Editing a minibinder against a Rhizobium Rap1a/Tai family immunity protein

The binder covers a largely helical surface of its target, a Rap1a/Tai family immunity protein from Rhizobium. A hydrophobic patch lies among charged side chains, and the site extends onto neighbouring loops. All structures and binding outcomes here come from computation, not measurement.

The target sequence is: MKRWGLALVAAMTASTAQAGFFNGNDLYKNCTQSGSNSFMTGYVSGWVDKWQFDSYHVGEAARQKNKQSAPNADLMVEMVFLGVAIEGDICMPEKATAGQVADVFCKYLKDNPAQRAESGNMLLGKALAASFSCSN

The starting binder, 78 residues long, is: MREEIKRYARESFPDKEARERLIRRLKRFFKKVIDDEDVDSFLSALESLFERYKDPDSEEARLAAIMYEALEEYKAER

The two are predicted to dock like this:
């Protein structure tokens, strides 16, 4: 890699290394709040909505690539694997409420104090996979 | 061919429990995104990818093999 190429890549990756506004310590402070308008219910609702949208969008893109007359098998494999990675091992119950998800997340944060320095978006994914795994 | 791909997948993902979990996650994703009429064309694409990249061993061949196994199971369960 040329030094100029390395500098460009490093600059781009460094600017987004801490994606997300909150870590687990920031979020745990909100676990004593209650009600449908709590900060935590808003946070988890946004996360779950984005997670569902991303899963759908990657799925649609993979479907379109499978239908092309000159298929790019490399790209299709990467897109499917990306979609599986985005879903994680999370099987969200159809009737789960934002309040229930917030409770699950707060319990996870309470039970895992050593991990609270991690980003909130990663911790929520872990919490949901632990509570709503796709074991079946 | 199918037996070669299956053996390759087992060798590439030697932890049986992890491999079976990955296969289940792949099958669940296929149910959401692959139309039934497209299953055979996707199997053919995976087979072509596997053949192209199996020598020398590659991440592409590894992924194609496990996805092929998962999609074969998905097809058989319909």
């Amino acid at each position: 890699m040329k030094r100029w190429g390395l500098a460009l890549v490093a600059a781009m990756t460094a600017s987004t290394a801490q994606a997300g506004f909150f870590n687990g310590n920031d979020l745990y402070k909100n676990c004593t709040q209650s009600g449908s308008n709590s900060f935590m219910t808003g946070y988890v609702s946004g996360w779950v909505d984005k997670w569902q949208f991303d899963s759908y969008h990657v799925g649609e893109a993979a479907r379109q690539k499978n239908k092309q007359s000159a298929p790019n098998a490399d790209l299709m494999v990467e897109m499917v694997f990306l979609g599986v990675a985005i879903e994680g091992d999370i099987c969200m119950p159809e009737k789960a409420t934002a309040g229930q998800v917030a409770d699950v997340f707060c319990k996870y944060l309470k039970d895992n104090p050593a991990q609270r320095a991690e980003s909130g978006n990663m911790l929520l994914g872990k919490a949901l996979a632990a509570s709503f795994s796709c074991s079946n | 061919m199918r037996e070669e791909i299956k053996r390759y997948a087992r060798e590439s993902f030697p932890d049986k429990e992890a491999r079976e979990r990955l296969i289940r996650r792949l099958k669940r994703f296929f149910k959401k995104v692959i139309d039934d009429e497209d299953v055979d064309s996707f199997l053919s694409a995976l087979e072509s990818l596997f053949e192209r990249y199996k020598d020398p061993d590659s991440e592409e061949a590894r992924l194609a093999a496990i996805m092929y196994e998962a999609l074969e199971e998905y097809k058989a369960e319909r």

Helices 2, 3 and 4 of the binder meet the target's hydrophobic V77, V80, F81 and V84, while salt bridges reach target R63, K67, D74 and E87. Each variant is made from, and compared with, the best design so far, called the parent sequence. Edits always name binder residues.

We begin with K32L+D35P+S41A. In helix 2, K32 forms a salt bridge with target E87 and a backbone hydrogen bond to target R63. Loop residue D35 pairs with target R63 and K67, and S41 in helix 3 grazes target N66. In the prediction, this variant seems to bind less strongly than the parent sequence, which we keep. L32 retains the backbone bond and meets target G59, and A41 meets target P71, but P35 only brushes target R63. The lost salt bridges may explain the decline, though no single edit can be blamed.

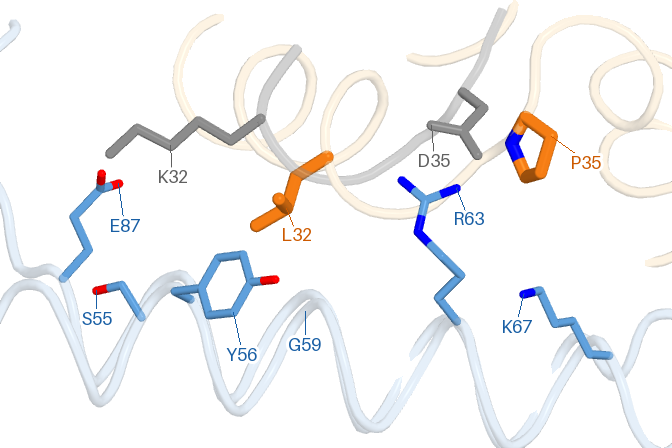
K32L+D35P, with old side chains in gray, new ones in orange and target residues, including R63, K67 and E87, in blue. Only one of the repeated predictions is pictured each time, with dashes for its possible hydrogen bonds; the discussion ignores those that don't recur across predictions.

Next comes K32E+F42Y+L49W. K32 pairs with target E87. In helix 3, F42 lies against target N66, M76 and V80, and L49 against target A73, D74 and V77. When you put these edits into the binder, predicted affinity falls sharply, and they are discarded. The variant cannot be placed reliably on the target, so its contacts are unknown. Charge repulsion and crowding by larger side chains are both possible.

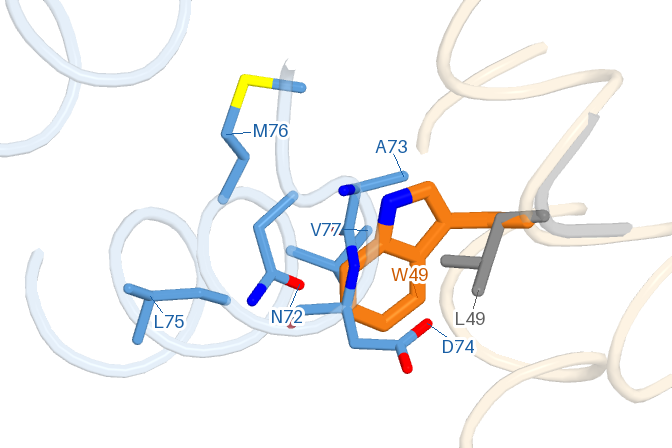
L49W, laid onto the parent's pose, near target A73, D74 and V77.

M67F changes a helix 4 methionine that touches target V77, V80 and F81. In this variant, predicted recognition of the target improves, and it becomes the parent sequence. F67 keeps those partners and adds target M76, suggesting that the ring fills the hydrophobic patch better. Contacts also shift in helix 2: binder R25 gains bonds to target E87 and the G88 backbone, while binder K32 loses its salt bridge.

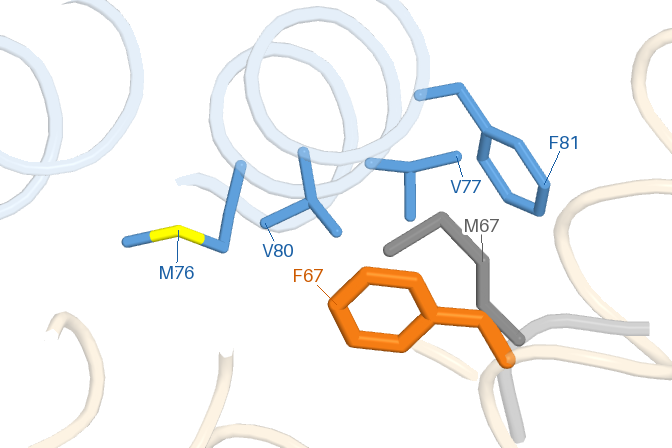
M67F beside target M76, V77, V80 and F81.

Consider K32Q+V33A+L63F. In helix 2, K32 now rests against target Y56, and V33 against target G59 and M76. L63 in helix 4 touches target F81. The modelled complex is likely far looser than with the parent sequence, so the edits are dropped. No dependable binding arrangement emerges, and contacts cannot tell us which edit is responsible.

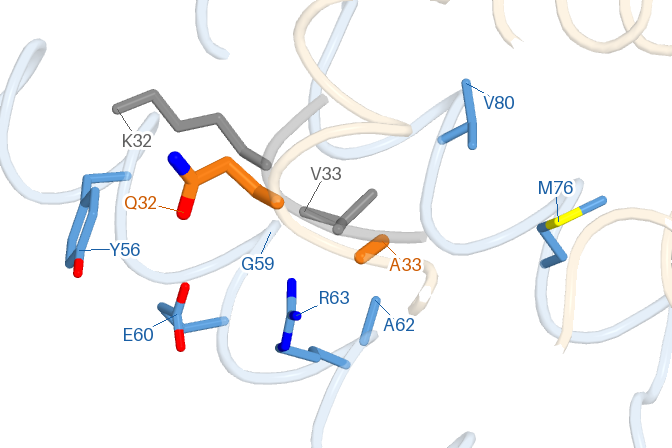
K32Q+V33A near target Y56, G59, R63 and M76.

R21K exchanges one basic residue for another in helix 2, where the arginine touches target S135. Predicted affinity is about level, and the parent sequence stays. K21 forms a salt bridge with target D89 and contacts target C134. An exposed ion pair competes with water, which may be why it adds little.

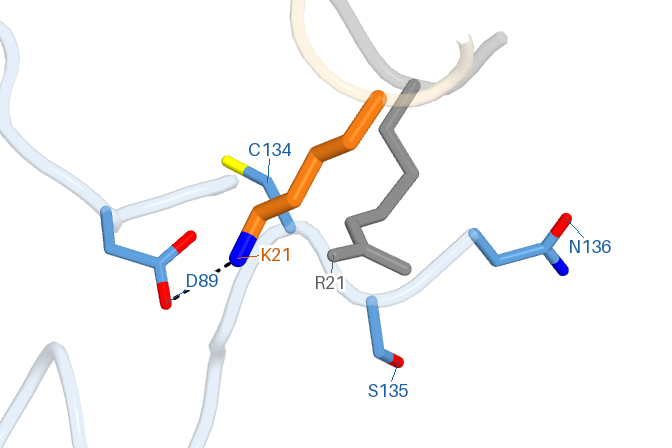
R21K beside target D89, C134 and S135.

K32R alters the lysine lying against target Y56. The edit seems to leave predicted affinity intact and is not adopted. R32 makes a backbone hydrogen bond to target R63, while binder R25 loses its salt bridge to target E87 and gains other contacts. These changes may cancel out.

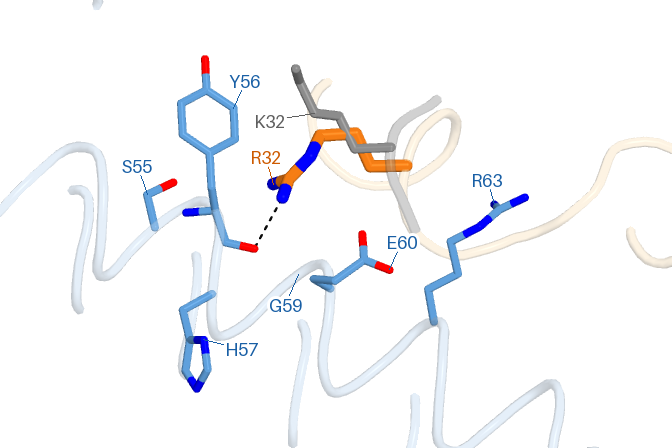
K32R near target Y56, G59 and R63.

R21Y puts an aromatic ring in place of the arginine touching target S135. This variant is predicted to bind about as strongly as the parent sequence, which we retain. Y21 hydrogen-bonds to target D89 and lies against target C134 and S135. Since arginine, lysine and tyrosine fare alike, this position probably contributes little.

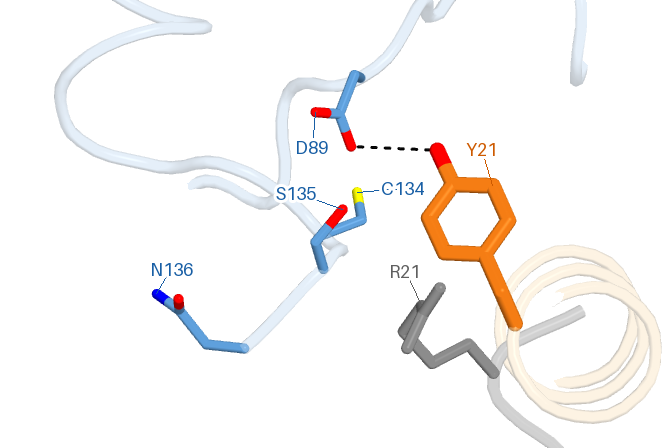
R21Y beside target D89, C134 and S135.

Y8F+F42N+L63K spans three helices. Y8 in helix 1 has no lasting contact with the target, F42 now touches target P71, A73 and M76, and L63 touches target F81. Computed recognition is improved, and all three edits enter the parent sequence. F8 still makes no stable contact, and N42 hydrogen-bonds to target N66. K63 stays against target F81 and adds a salt bridge to target E78. Lysine plausibly suits this spot, offering a hydrocarbon stem to the ring and a charged tip to the acid, but the credit cannot be divided among the edits.

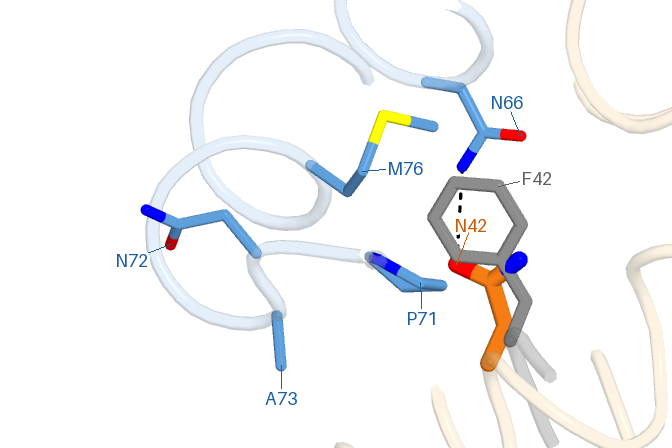
F42N near target N66, P71, A73 and M76.

R25Y replaces a helix 2 arginine that touches target V84 and D89 and hydrogen-bonds to the V84 backbone. The predicted complex is likely looser, so R25 stays. Tyrosine touches the same residues but bonds to target D89 instead. The backbone bond, or a positive charge beside this acidic stretch, appears to be worth more than the replacement.

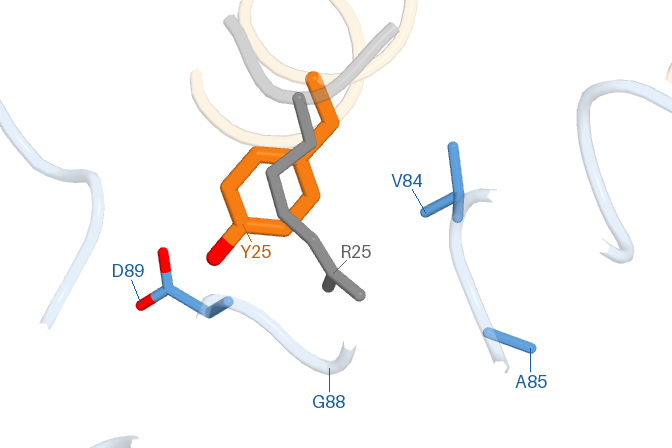
R25Y beside target V84, G88 and D89.

F67L changes the ring that contacts target M76, V77, V80 and F81. The edit seems to diminish predicted affinity, and F67 is kept. Leucine reaches only target V77 and V80, and binder L22 and L26 also lose touch with target F81. Phenylalanine has now outperformed both methionine and leucine, probably because its broad ring covers more of the patch.

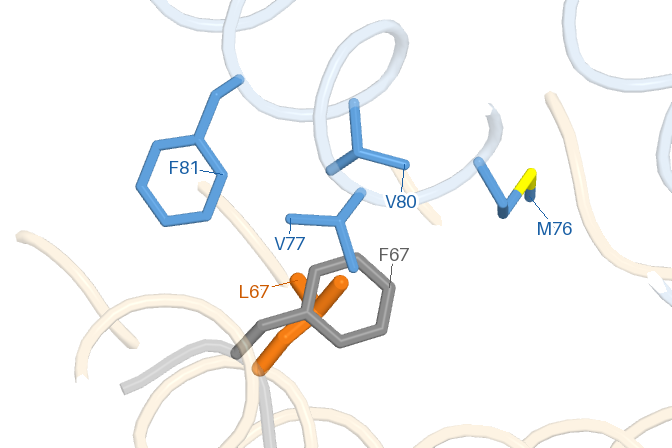
F67L beside target M76, V77, V80 and F81.

V33I adds a carbon to the valine that now sits against target G59 and A62. It seems from the modelling that this variant binds less strongly, so V33 remains. I33 keeps both contacts, touches target R63 and makes a backbone hydrogen bond to target N66. These gains do not explain the result, though space against the target helix may be limited.

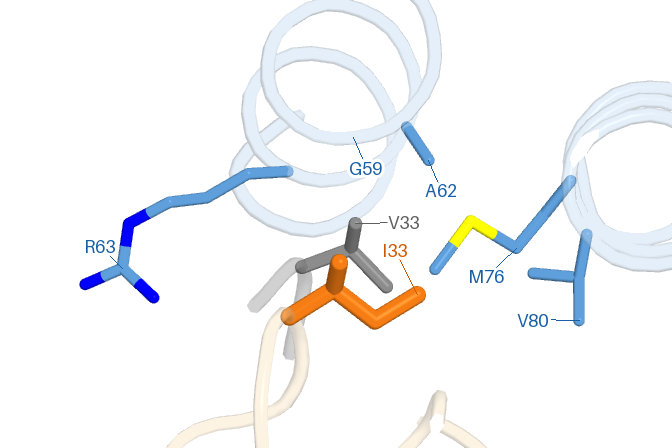
V33I near target G59, A62 and R63.

F29Q places an amide in helix 2, where the ring touches target V58, G59, V80, G83, V84 and E87. When you put it into the binder, predicted affinity rises, and this variant becomes the parent sequence. Q29 still lies against target V80, G83 and V84 and hydrogen-bonds to the G83 backbone. Glycine leaves its backbone accessible, which probably suits a polar partner. Binder R28 also gains a salt bridge to target D89, while binder K32 loses one it had regained with target E87.

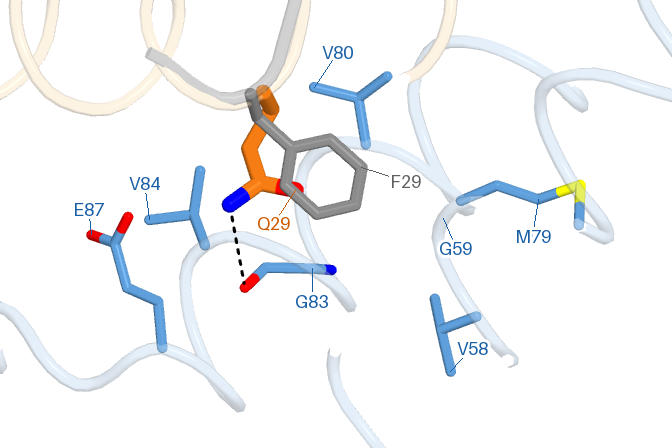
F29Q beside target V80, G83 and V84.

K63F replaces the lysine that pairs with target E78 and leans on target F81. Predicted recognition is far poorer than in the parent sequence, which keeps K63. The ring still touches F81, but the salt bridge is gone. Binder L22 and L26 also lose target F81, and binder N42 loses its bond to target N66. Since earlier parents managed with an uncharged leucine here, the ring's bulk may matter along with the lost charge.

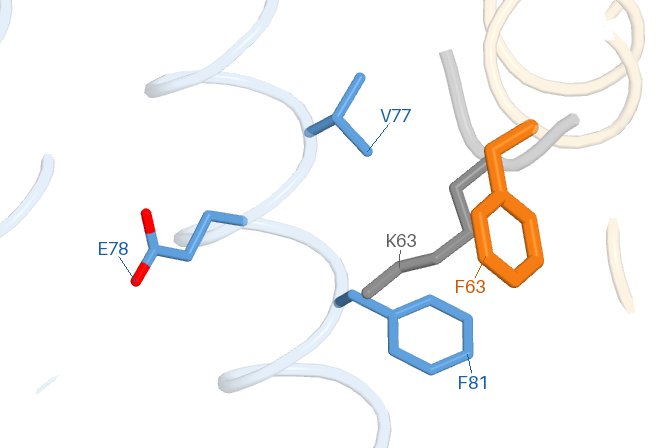
K63F beside target V77, E78 and F81.

R28S changes a helix 2 arginine that forms salt bridges with target E87 and D89 and touches target C134. The modelled complex is likely looser, and the edit is set aside. Serine only skims target E87. Binder Q29 and K32 pick up bonds to that glutamate, apparently without making up for the arginine's reach and charge.

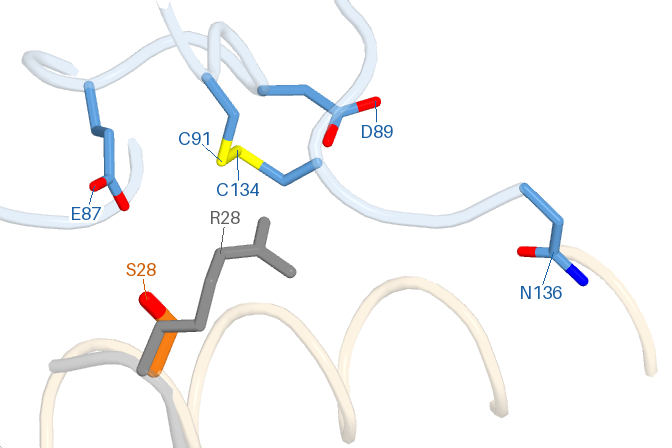
R28S near target E87, D89 and C134.

D38E+S44G+A45I lies within helix 3. D38 pairs with target K67, S44 has no consistent partner, and A45 grazes target P71 and A73. Predicted affinity is about unchanged, and the parent sequence stands. E38 keeps the salt bridge and adds a hydrogen bond to target N66, while G44 and I45 engage no more than their predecessors. The new bond may be worth little, or glycine's low helix propensity may offset it.

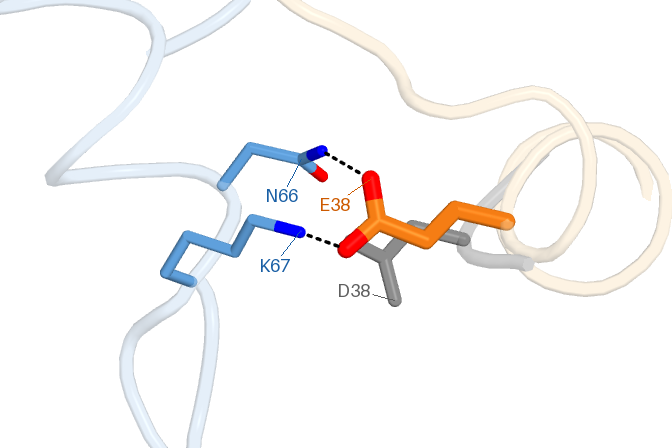
D38E beside target N66 and K67.

R28A puts a methyl group in place of the side chain bridging target E87 and D89. It seems to diminish predicted affinity, so R28 is retained. Alanine makes no persistent contact, and binder Q29 and K32 again turn to target E87. Polar serine and nonpolar alanine both fall short, which points to the loss of the long, charged side chain.

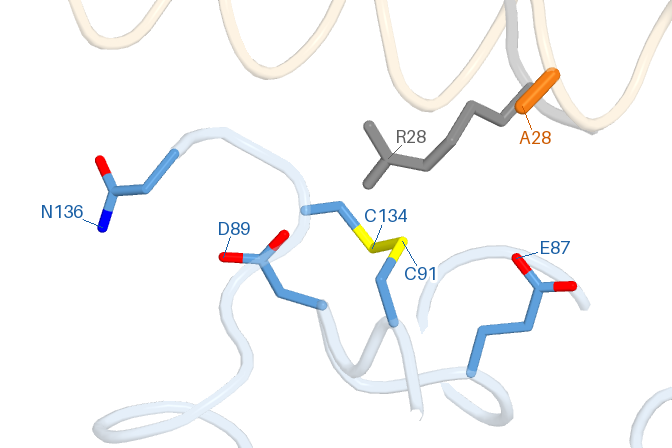
R28A near target E87, D89 and C134.

The best design overall carries Y8F+F29Q+F42N+L63K+M67F. It is predicted to bind far better than the starting binder, and its interface is modelled with confidence.

Its sequence is: MREEIKRFARESFPDKEARERLIRRLKRQFKKVIDDEDVDSNLSALESLFERYKDPDSEEARKAAIFYEALEEYKAER

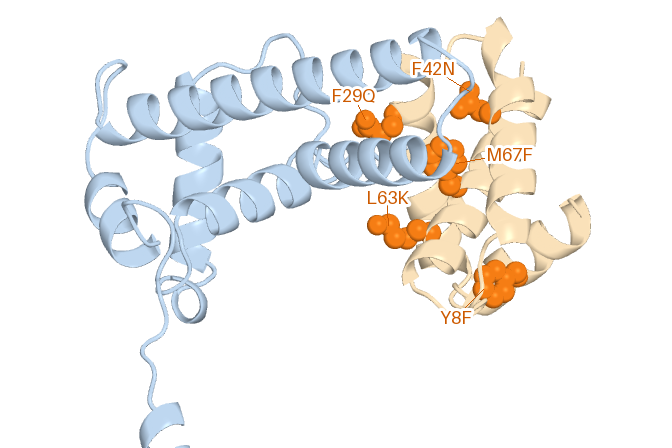
The final complex, with the target in pale blue, the binder in pale orange and side chains that differ from the start as orange spheres.

Against this target, the predictions favor hydrophobic cover for the central patch. Binder L22, L26 and I66 gather around target F81, binder L46 and L49 lie against target A73, and binder F67 covers target V77 and V80, where an aromatic ring does better than methionine or leucine. At binder position 29 they favor glutamine, which can bond to the target's G83 backbone, and at 33 valine over isoleucine.

Around the patch, they favor complementary charges and hydrogen bonds: binder R25 for the target's V84 backbone, binder R28 for target E87 and D89, and binder K63 for target E78. Binder D35 and D38 face the target's basic R63 and K67 region, and binder N42 bonds to target N66, although none of these three is tested alone. Binder position 21 tolerates lysine or tyrosine, and position 32 accepts arginine. The predictions argue against shortening binder R28, shrinking binder F67, or putting aromatic rings in place of binder R25 and K63.